Designing a helical minibinder against TnpV

The surface that the binder covers on the TnpV protein of Blautia is mostly helical, with nonpolar patches set among charged side chains, many of them arginine and lysine. The binder, a 94-residue minibinder, lays its second and third helices across it. Every structure and binding outcome here is computed, not measured.

Target sequence: MEEEKKKCYYRSMGNKRGFERAAGLEADRRLMESYYPRRAGLLKALVTDECDRLEYEGSFIYDEYPDRRNIERICREISSQAREYPELQAMEKKEEGEAELLDEFIGALFCQEIHQRRCMRKLLR

Starting binder: QFNLSEFFEKLEKAINDPEGSKKDLREFFIDAVQELEEAFDEADEELEELEEDGDDDDEEEIEEAEEDIDLIFLAMNLIDFIFINVFLKLIDGQ

Each trial mutates the template, meaning the best design so far, and is compared with it. Mutations are always in the binder, and target residues are identified as such.

Trial 1. The mutations p.Lys22Leu and p.Phe40Tyr both fall in helix 2, where Lys22 rests on target Leu101 and Phe40 on target Cys119 and Lys122. The pair is predicted to weaken binding and is dropped. Both positions keep their partners, and Tyr40 adds hydrogen bonds to the backbone of target Cys119 and Leu123. However, binder Phe87, Leu88 and Ile91 each lose a contact, which may outweigh that gain.

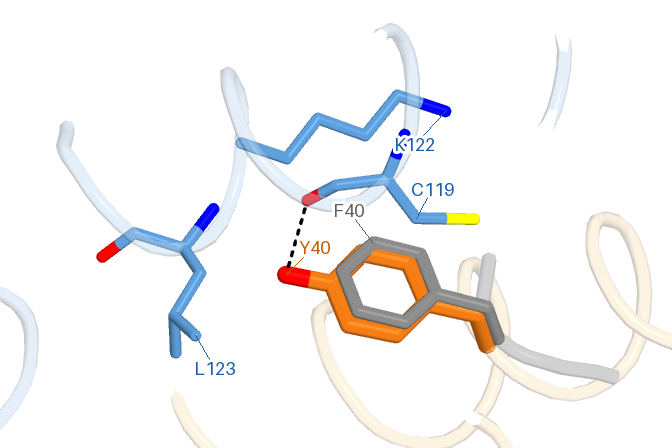
Close-up of p.Phe40Tyr with target Cys119, Lys122 and Leu123, showing the old side chain in gray, the new one in orange and target residues in blue. Only one of the repeated predictions is pictured each time, with dashes for its possible hydrogen bonds; some don't hold up in repeat predictions, and the text doesn't count them.

Trial 2. In helix 2, p.Lys23Arg changes a residue with no lasting target contact, while in helix 3, p.Ile84Leu changes one nestled against target Tyr36, Ala40, Phe105 and Leu109. The calculation favors this design, which becomes the template. Arg23 stays off the target, Leu84 trades target Phe105 for Leu43, and binder Ile30 gains target Cys111. Leucine branches farther from the backbone and may fit this nonpolar pocket better, although its effect is not isolated.

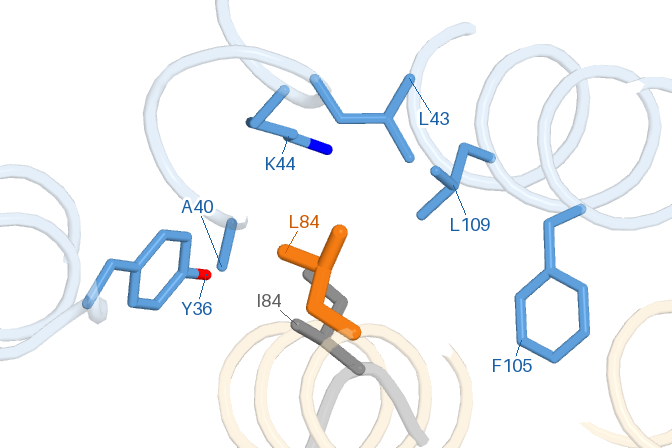
The p.Ile84Leu mutation amid target Tyr36, Ala40, Leu43, Phe105 and Leu109.

Trial 3. Here p.Phe40Tyr is paired with p.Leu84Tyr. In the template, Phe40 lies against target Cys119, Lys122 and Leu123, and Leu84 occupies its pocket. The variant is far inferior by the score, and no reliable complex emerges. A bulky ring with a polar tip may suit that pocket poorly, but there are no contacts to check this against.

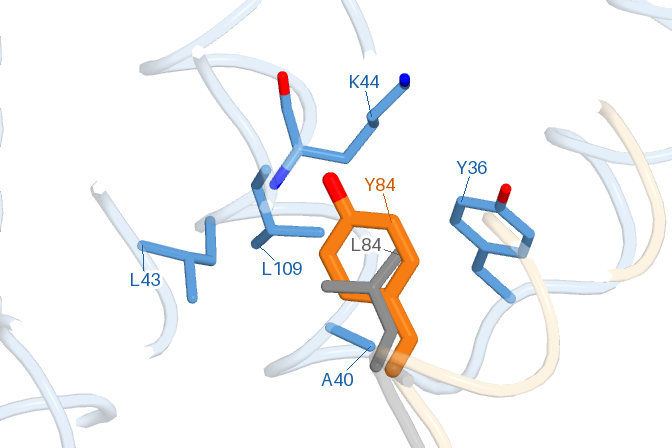
The p.Leu84Tyr mutation with target Tyr36, Ala40, Leu43 and Leu109.

Trial 4. This trial combines p.Phe40Ile, at the ring over target Cys119, with two helix 3 mutations, p.Glu59Asp and p.Asp92Gln. Glu59 has no regular partner, whereas Asp92 forms a salt bridge with target Arg39. The set is predicted to be severely damaging, and the binder's placement is uncertain. Losing either the flat ring or the charge pair could be responsible.

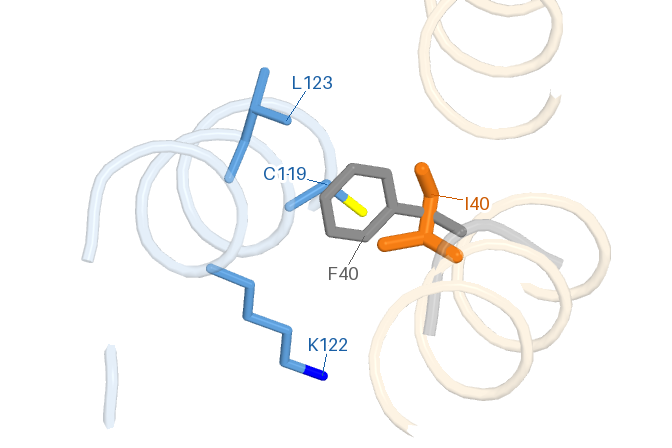
The p.Phe40Ile mutation with target Cys119, Lys122 and Leu123.

Trial 5. The mutations are p.Asp24Pro, p.Phe81Tyr and p.Phe87Asp. Asp24 in helix 2 sits near the like-charged target Glu104. In helix 3, Phe81 contacts target Met32 and Tyr36, and Phe87 contacts target Leu43, Leu102 and Phe105. Together the mutations are expected to reduce affinity. Tyr81 keeps both partners, Pro24 only grazes target Glu104, and Asp87 holds no stable contact. A carboxylate is probably a poor match for this nonpolar patch, and proline may also disturb helix 2.

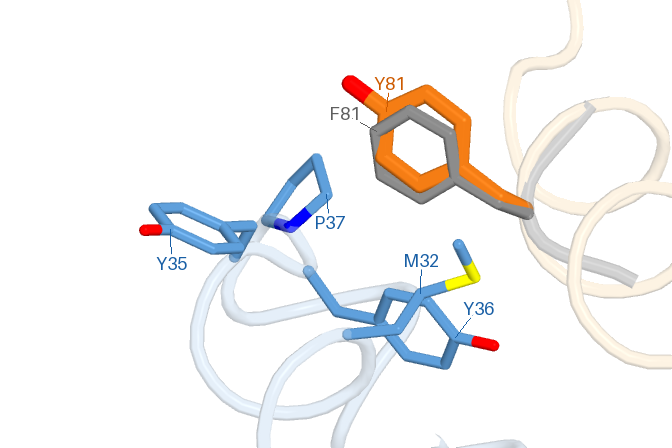
The p.Phe81Tyr mutation with target Met32, Tyr35, Tyr36 and Pro37.

Trial 6. Helix 3 receives p.Phe73Val, p.Leu78Met and p.Asp92Asn. Phe73 spans target Leu25, Gln116, Cys119 and Met120, Leu78 touches target Met32, and Asp92 pairs with target Arg39. The calculation strongly disfavors the result and finds no dependable binding arrangement. Valine is plausibly too small to replace the ring, while asparagine cannot form the salt bridge.

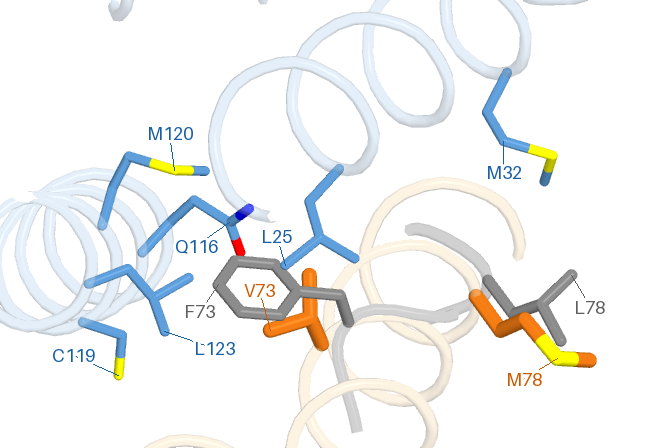
The p.Phe73Val and p.Leu78Met mutations with target Leu25, Met32, Gln116, Cys119 and Met120.

Trial 7. In helix 2, p.Arg26Leu replaces a residue leaning on target Glu104, and p.Phe40Lys replaces the ring beside target Lys122. Binding is predicted to weaken greatly, with no trustworthy model of the complex. The likely difficulty is electrostatic, since one positive charge is removed from beside an acid and another is placed beside a base.

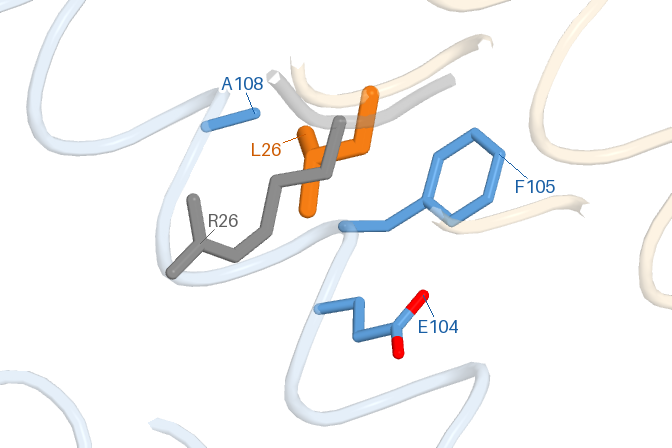
The p.Arg26Leu mutation with target Glu104, Phe105 and Ala108, with the variant superimposed on the template's pose.

Trial 8. The helix 3 mutations p.Ile62Met and p.Asp70Glu alter a residue that brushes target Arg17 and one that forms a salt bridge with target Arg21. They are predicted to be tolerated, with little change either way, and the template stays. Met62 has no consistent contact, and Glu70 gives up the bridge and merely skims target Leu25. That bridge may be dispensable because binder Glu66 also pairs with the same arginine.

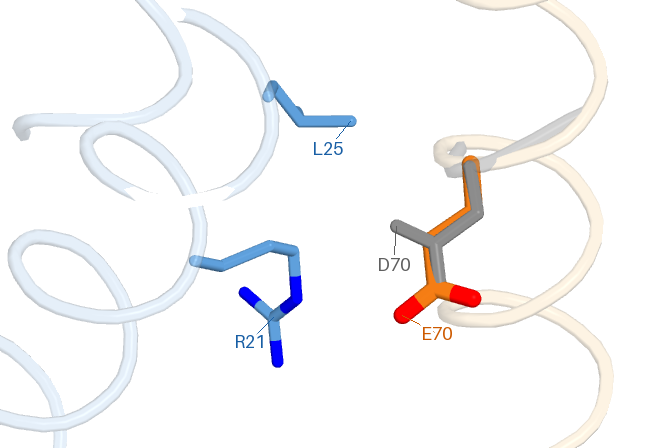
The p.Asp70Glu mutation with target Arg21 and Leu25.

Trial 9. Along helix 2, p.Gln34His changes a residue resting on target His115, and p.Asp41Ser changes a salt bridge partner of target Lys122. This design is inferior by the score. His34 hardly reaches target His115, and Ser41 offers the lysine only a hydrogen bond. Binder Glu37 also loses its bridge to that lysine, so weaker charge pairing is a reasonable explanation.

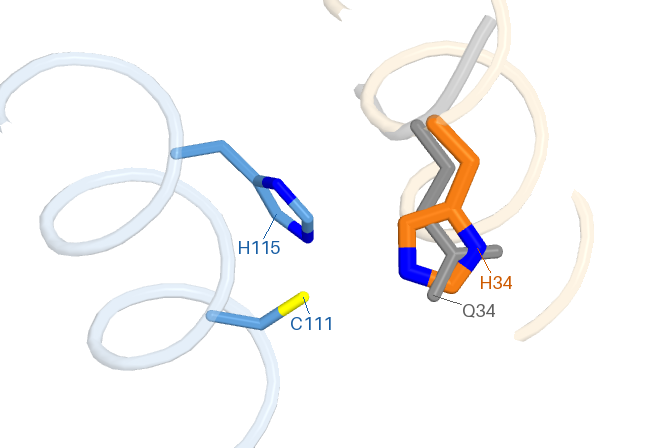
The p.Gln34His mutation with target Cys111 and His115.

Trial 10. The mutations are p.Phe29Asn in helix 2 and p.Met76Thr in helix 3. Phe29 has no persistent contact in this template, while Met76 lies on target Gln116 and makes a backbone hydrogen bond to target Gln112. The calculation disfavors the pair. Asn29 reaches target Ala108 and hydrogen-bonds to Gln112, but Thr76 keeps only target Gln116, and binder Ile30 and Gln34 lose packing. The smaller, polar replacements may support the interface less well.

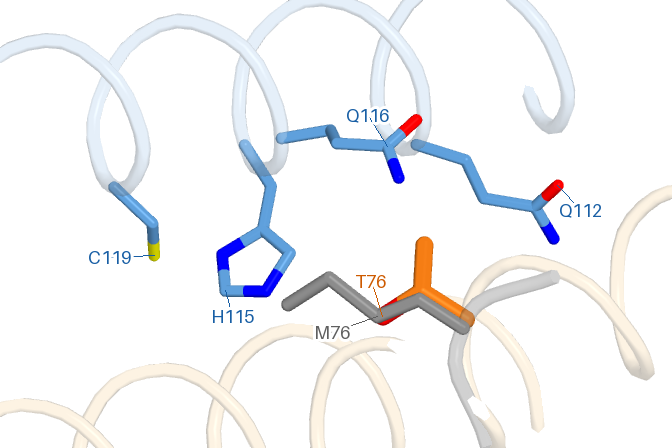
The p.Met76Thr mutation with target Gln112, His115, Gln116 and Cys119.

Trial 11. Now p.Phe40Leu, at the ring over target Cys119, accompanies p.Glu66Asp in helix 3, where Glu66 bridges target Arg17 and Arg21. A large reduction in affinity is expected, and the binder cannot be placed with confidence. Both mutations look conservative, yet leucine lacks a flat face and aspartate may be too short to reach both arginines.

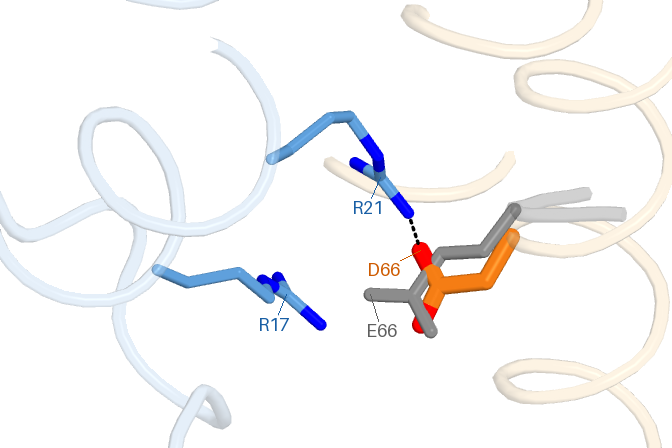
The p.Glu66Asp mutation with target Arg17 and Arg21.

Trial 12. This trial joins p.Glu37Tyr, p.Phe40Tyr and p.Asp92Ser. Glu37 in helix 2 hydrogen-bonds to target His115 and bridges Arg118 and Lys122, Phe40 packs nearby, and Asp92 bridges target Arg39. The combination is predicted to be highly damaging. Tyr37 lies on target His115 and Cys119, Tyr40 hydrogen-bonds to the latter's backbone, and Ser92 scarcely meets the target. The new interactions apparently cannot replace the lost salt bridges.

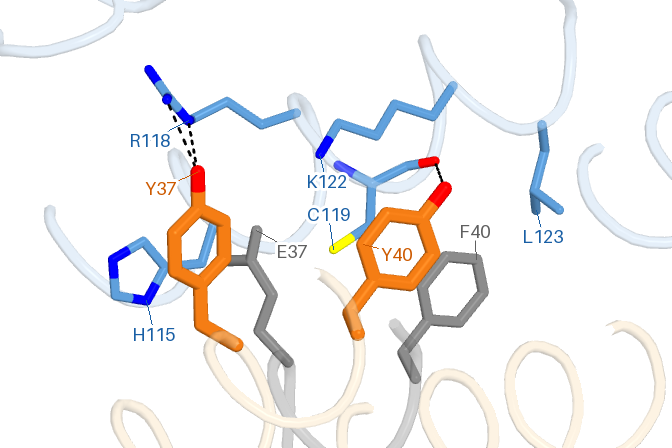
The p.Glu37Tyr and p.Phe40Tyr mutations with target His115, Arg118, Cys119, Lys122 and Leu123.

Trial 13. Here p.Arg26Leu, beside target Glu104, comes with p.Phe73Ile, at the ring spanning target Leu25, Gln116, Cys119 and Met120. The design is markedly inferior by the score. Leu26 adds target Leu101 and Phe105, Ile73 exchanges target Gln116 for Leu123, and binder Ile30, Gln34 and Glu37 each shed a contact. These mixed changes do not readily explain so large a drop.

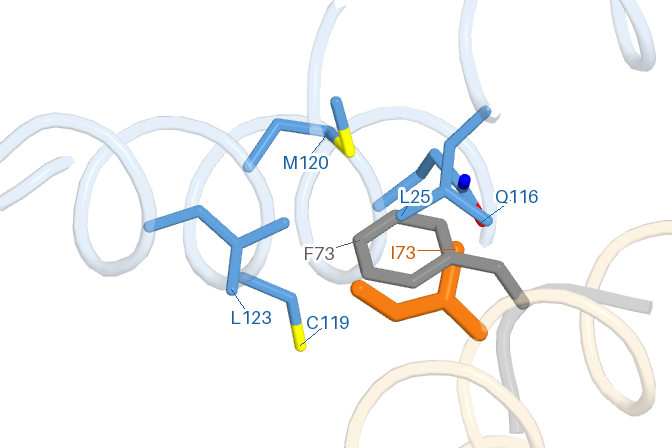
The p.Phe73Ile mutation with target Leu25, Gln116, Cys119, Met120 and Leu123.

Trial 14. The mutation p.Glu52Asp alters a helix 2 residue with no fixed partner, and p.Phe87Gly removes the ring lying on target Leu43, Leu102 and Phe105. The two are predicted to weaken binding. Asp52 gains a salt bridge with target Arg11, but Gly87 retains only a faint contact with target Phe105. As in trial 5, uncovering the nonpolar patch is the probable cost.

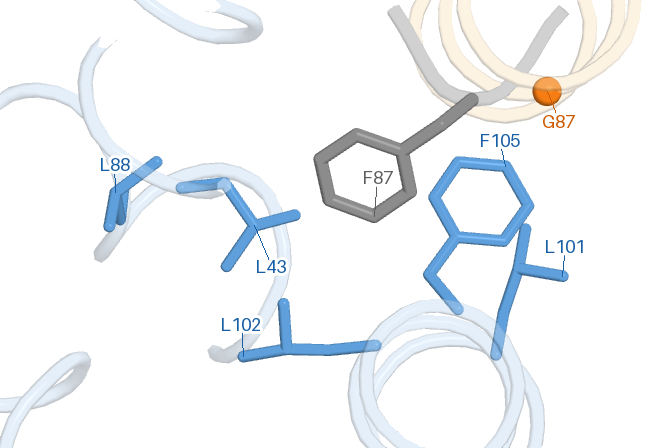
The p.Phe87Gly mutation with target Leu43, Leu101, Leu102 and Phe105.

Trial 15. The mutations p.Lys22Leu, p.Phe29Tyr and p.Glu48Gln change helix 2 residues that lack durable target contacts in the template. The variant is disfavored by the calculation. Leu22 remains unengaged, Tyr29 meets target Ala108 and Gln112, and Gln48 meets target Arg125, while binder Ile30 loses target Cys111. The contacts give no clear reason for the decline.

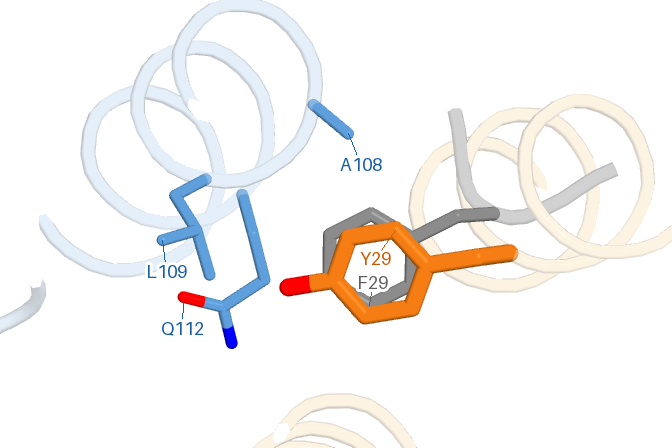
The p.Phe29Tyr mutation with target Ala108, Leu109 and Gln112.

Trial 16. The mutation p.Glu37Gln neutralizes the partner of target Arg118 and Lys122, and p.Leu88Phe enlarges a helix 3 residue touching target Pro37, Arg39 and Ala40. Predicted affinity is essentially unchanged, so the template is kept. Gln37 retains only target His115, whereas Phe88 contacts target Arg39, Ala40, Leu43 and Leu88. Added nonpolar packing may offset the missing salt bridges.

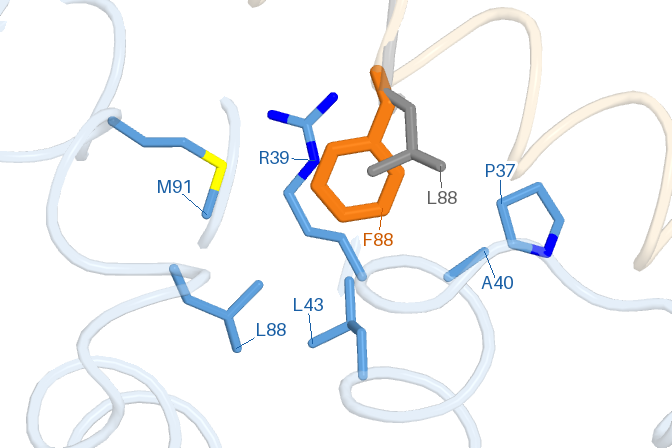
The p.Leu88Phe mutation with target Pro37, Arg39, Ala40, Leu43 and Leu88.

Trial 17. Helix 3 takes p.Met76Phe, p.Leu78Met and p.Leu88Phe. Met76 contacts target Gln112 and Gln116, Leu78 contacts target Met32, and binder Leu88 contacts target Pro37, Arg39 and Ala40. The set is expected to enhance affinity and becomes the template. Phe76 keeps its predecessor's contacts and adds target His115 and Cys119, Met78 has little contact left, and Phe88 trades target Pro37 for target Leu88. Broader aromatic packing, with binder Glu37 intact, is a plausible reason, though no single mutation can be credited.

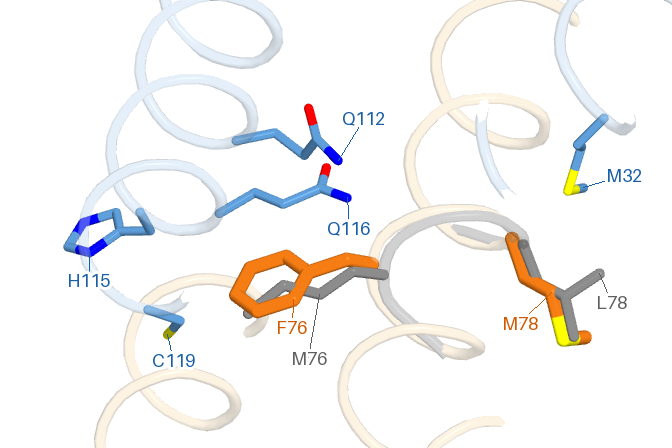
The p.Met76Phe and p.Leu78Met mutations with target Met32, Gln112, His115, Gln116 and Cys119.

The best design overall is that of trial 17, carrying p.Lys23Arg, p.Met76Phe, p.Leu78Met, p.Ile84Leu and p.Leu88Phe. It is far superior to the starting binder by the score, and its interface is modelled with confidence.

Final binder: QFNLSEFFEKLEKAINDPEGSKRDLREFFIDAVQELEEAFDEADEELEELEEDGDDDDEEEIEEAEEDIDLIFLAFNMIDFIFLNVFFKLIDGQ

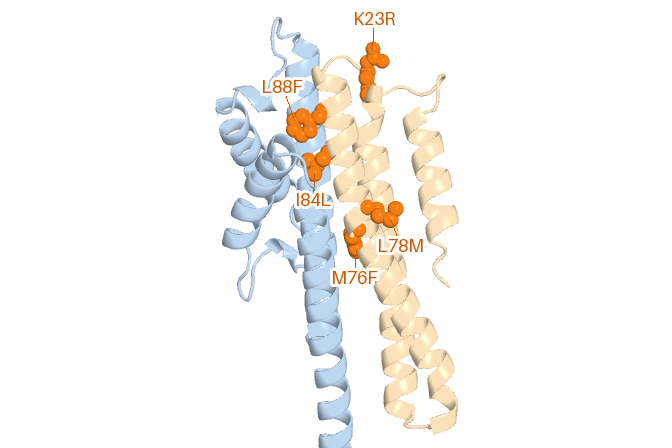
The whole final complex, with the target in pale blue, the binder in pale orange and side chains that differ from the start as orange spheres.

On this target, the predictions favor large nonpolar side chains in two regions. Phenylalanines at binder positions 40, 73 and 76 surround target Cys119 and cover its neighbors. Farther along helix 3, binder Leu84, Phe87 and Phe88 together cover target Tyr36, Ala40, Leu43, Leu102 and Phe105.

Around these regions, the predictions favor acids facing the target's bases: binder Glu37 and Asp41 at target Arg118 and Lys122, binder Glu66 at target Arg17 and Arg21, and binder Asp92 at target Arg39. The bridge made by binder Asp70 appears less important.

The predictions argue against replacing binder Phe40, shrinking Phe73 or Phe87, putting tyrosine at position 84 or leucine at 26, and giving up several salt bridges without compensating packing. Because every trial changes more than one residue, each of these preferences is an inference from combinations.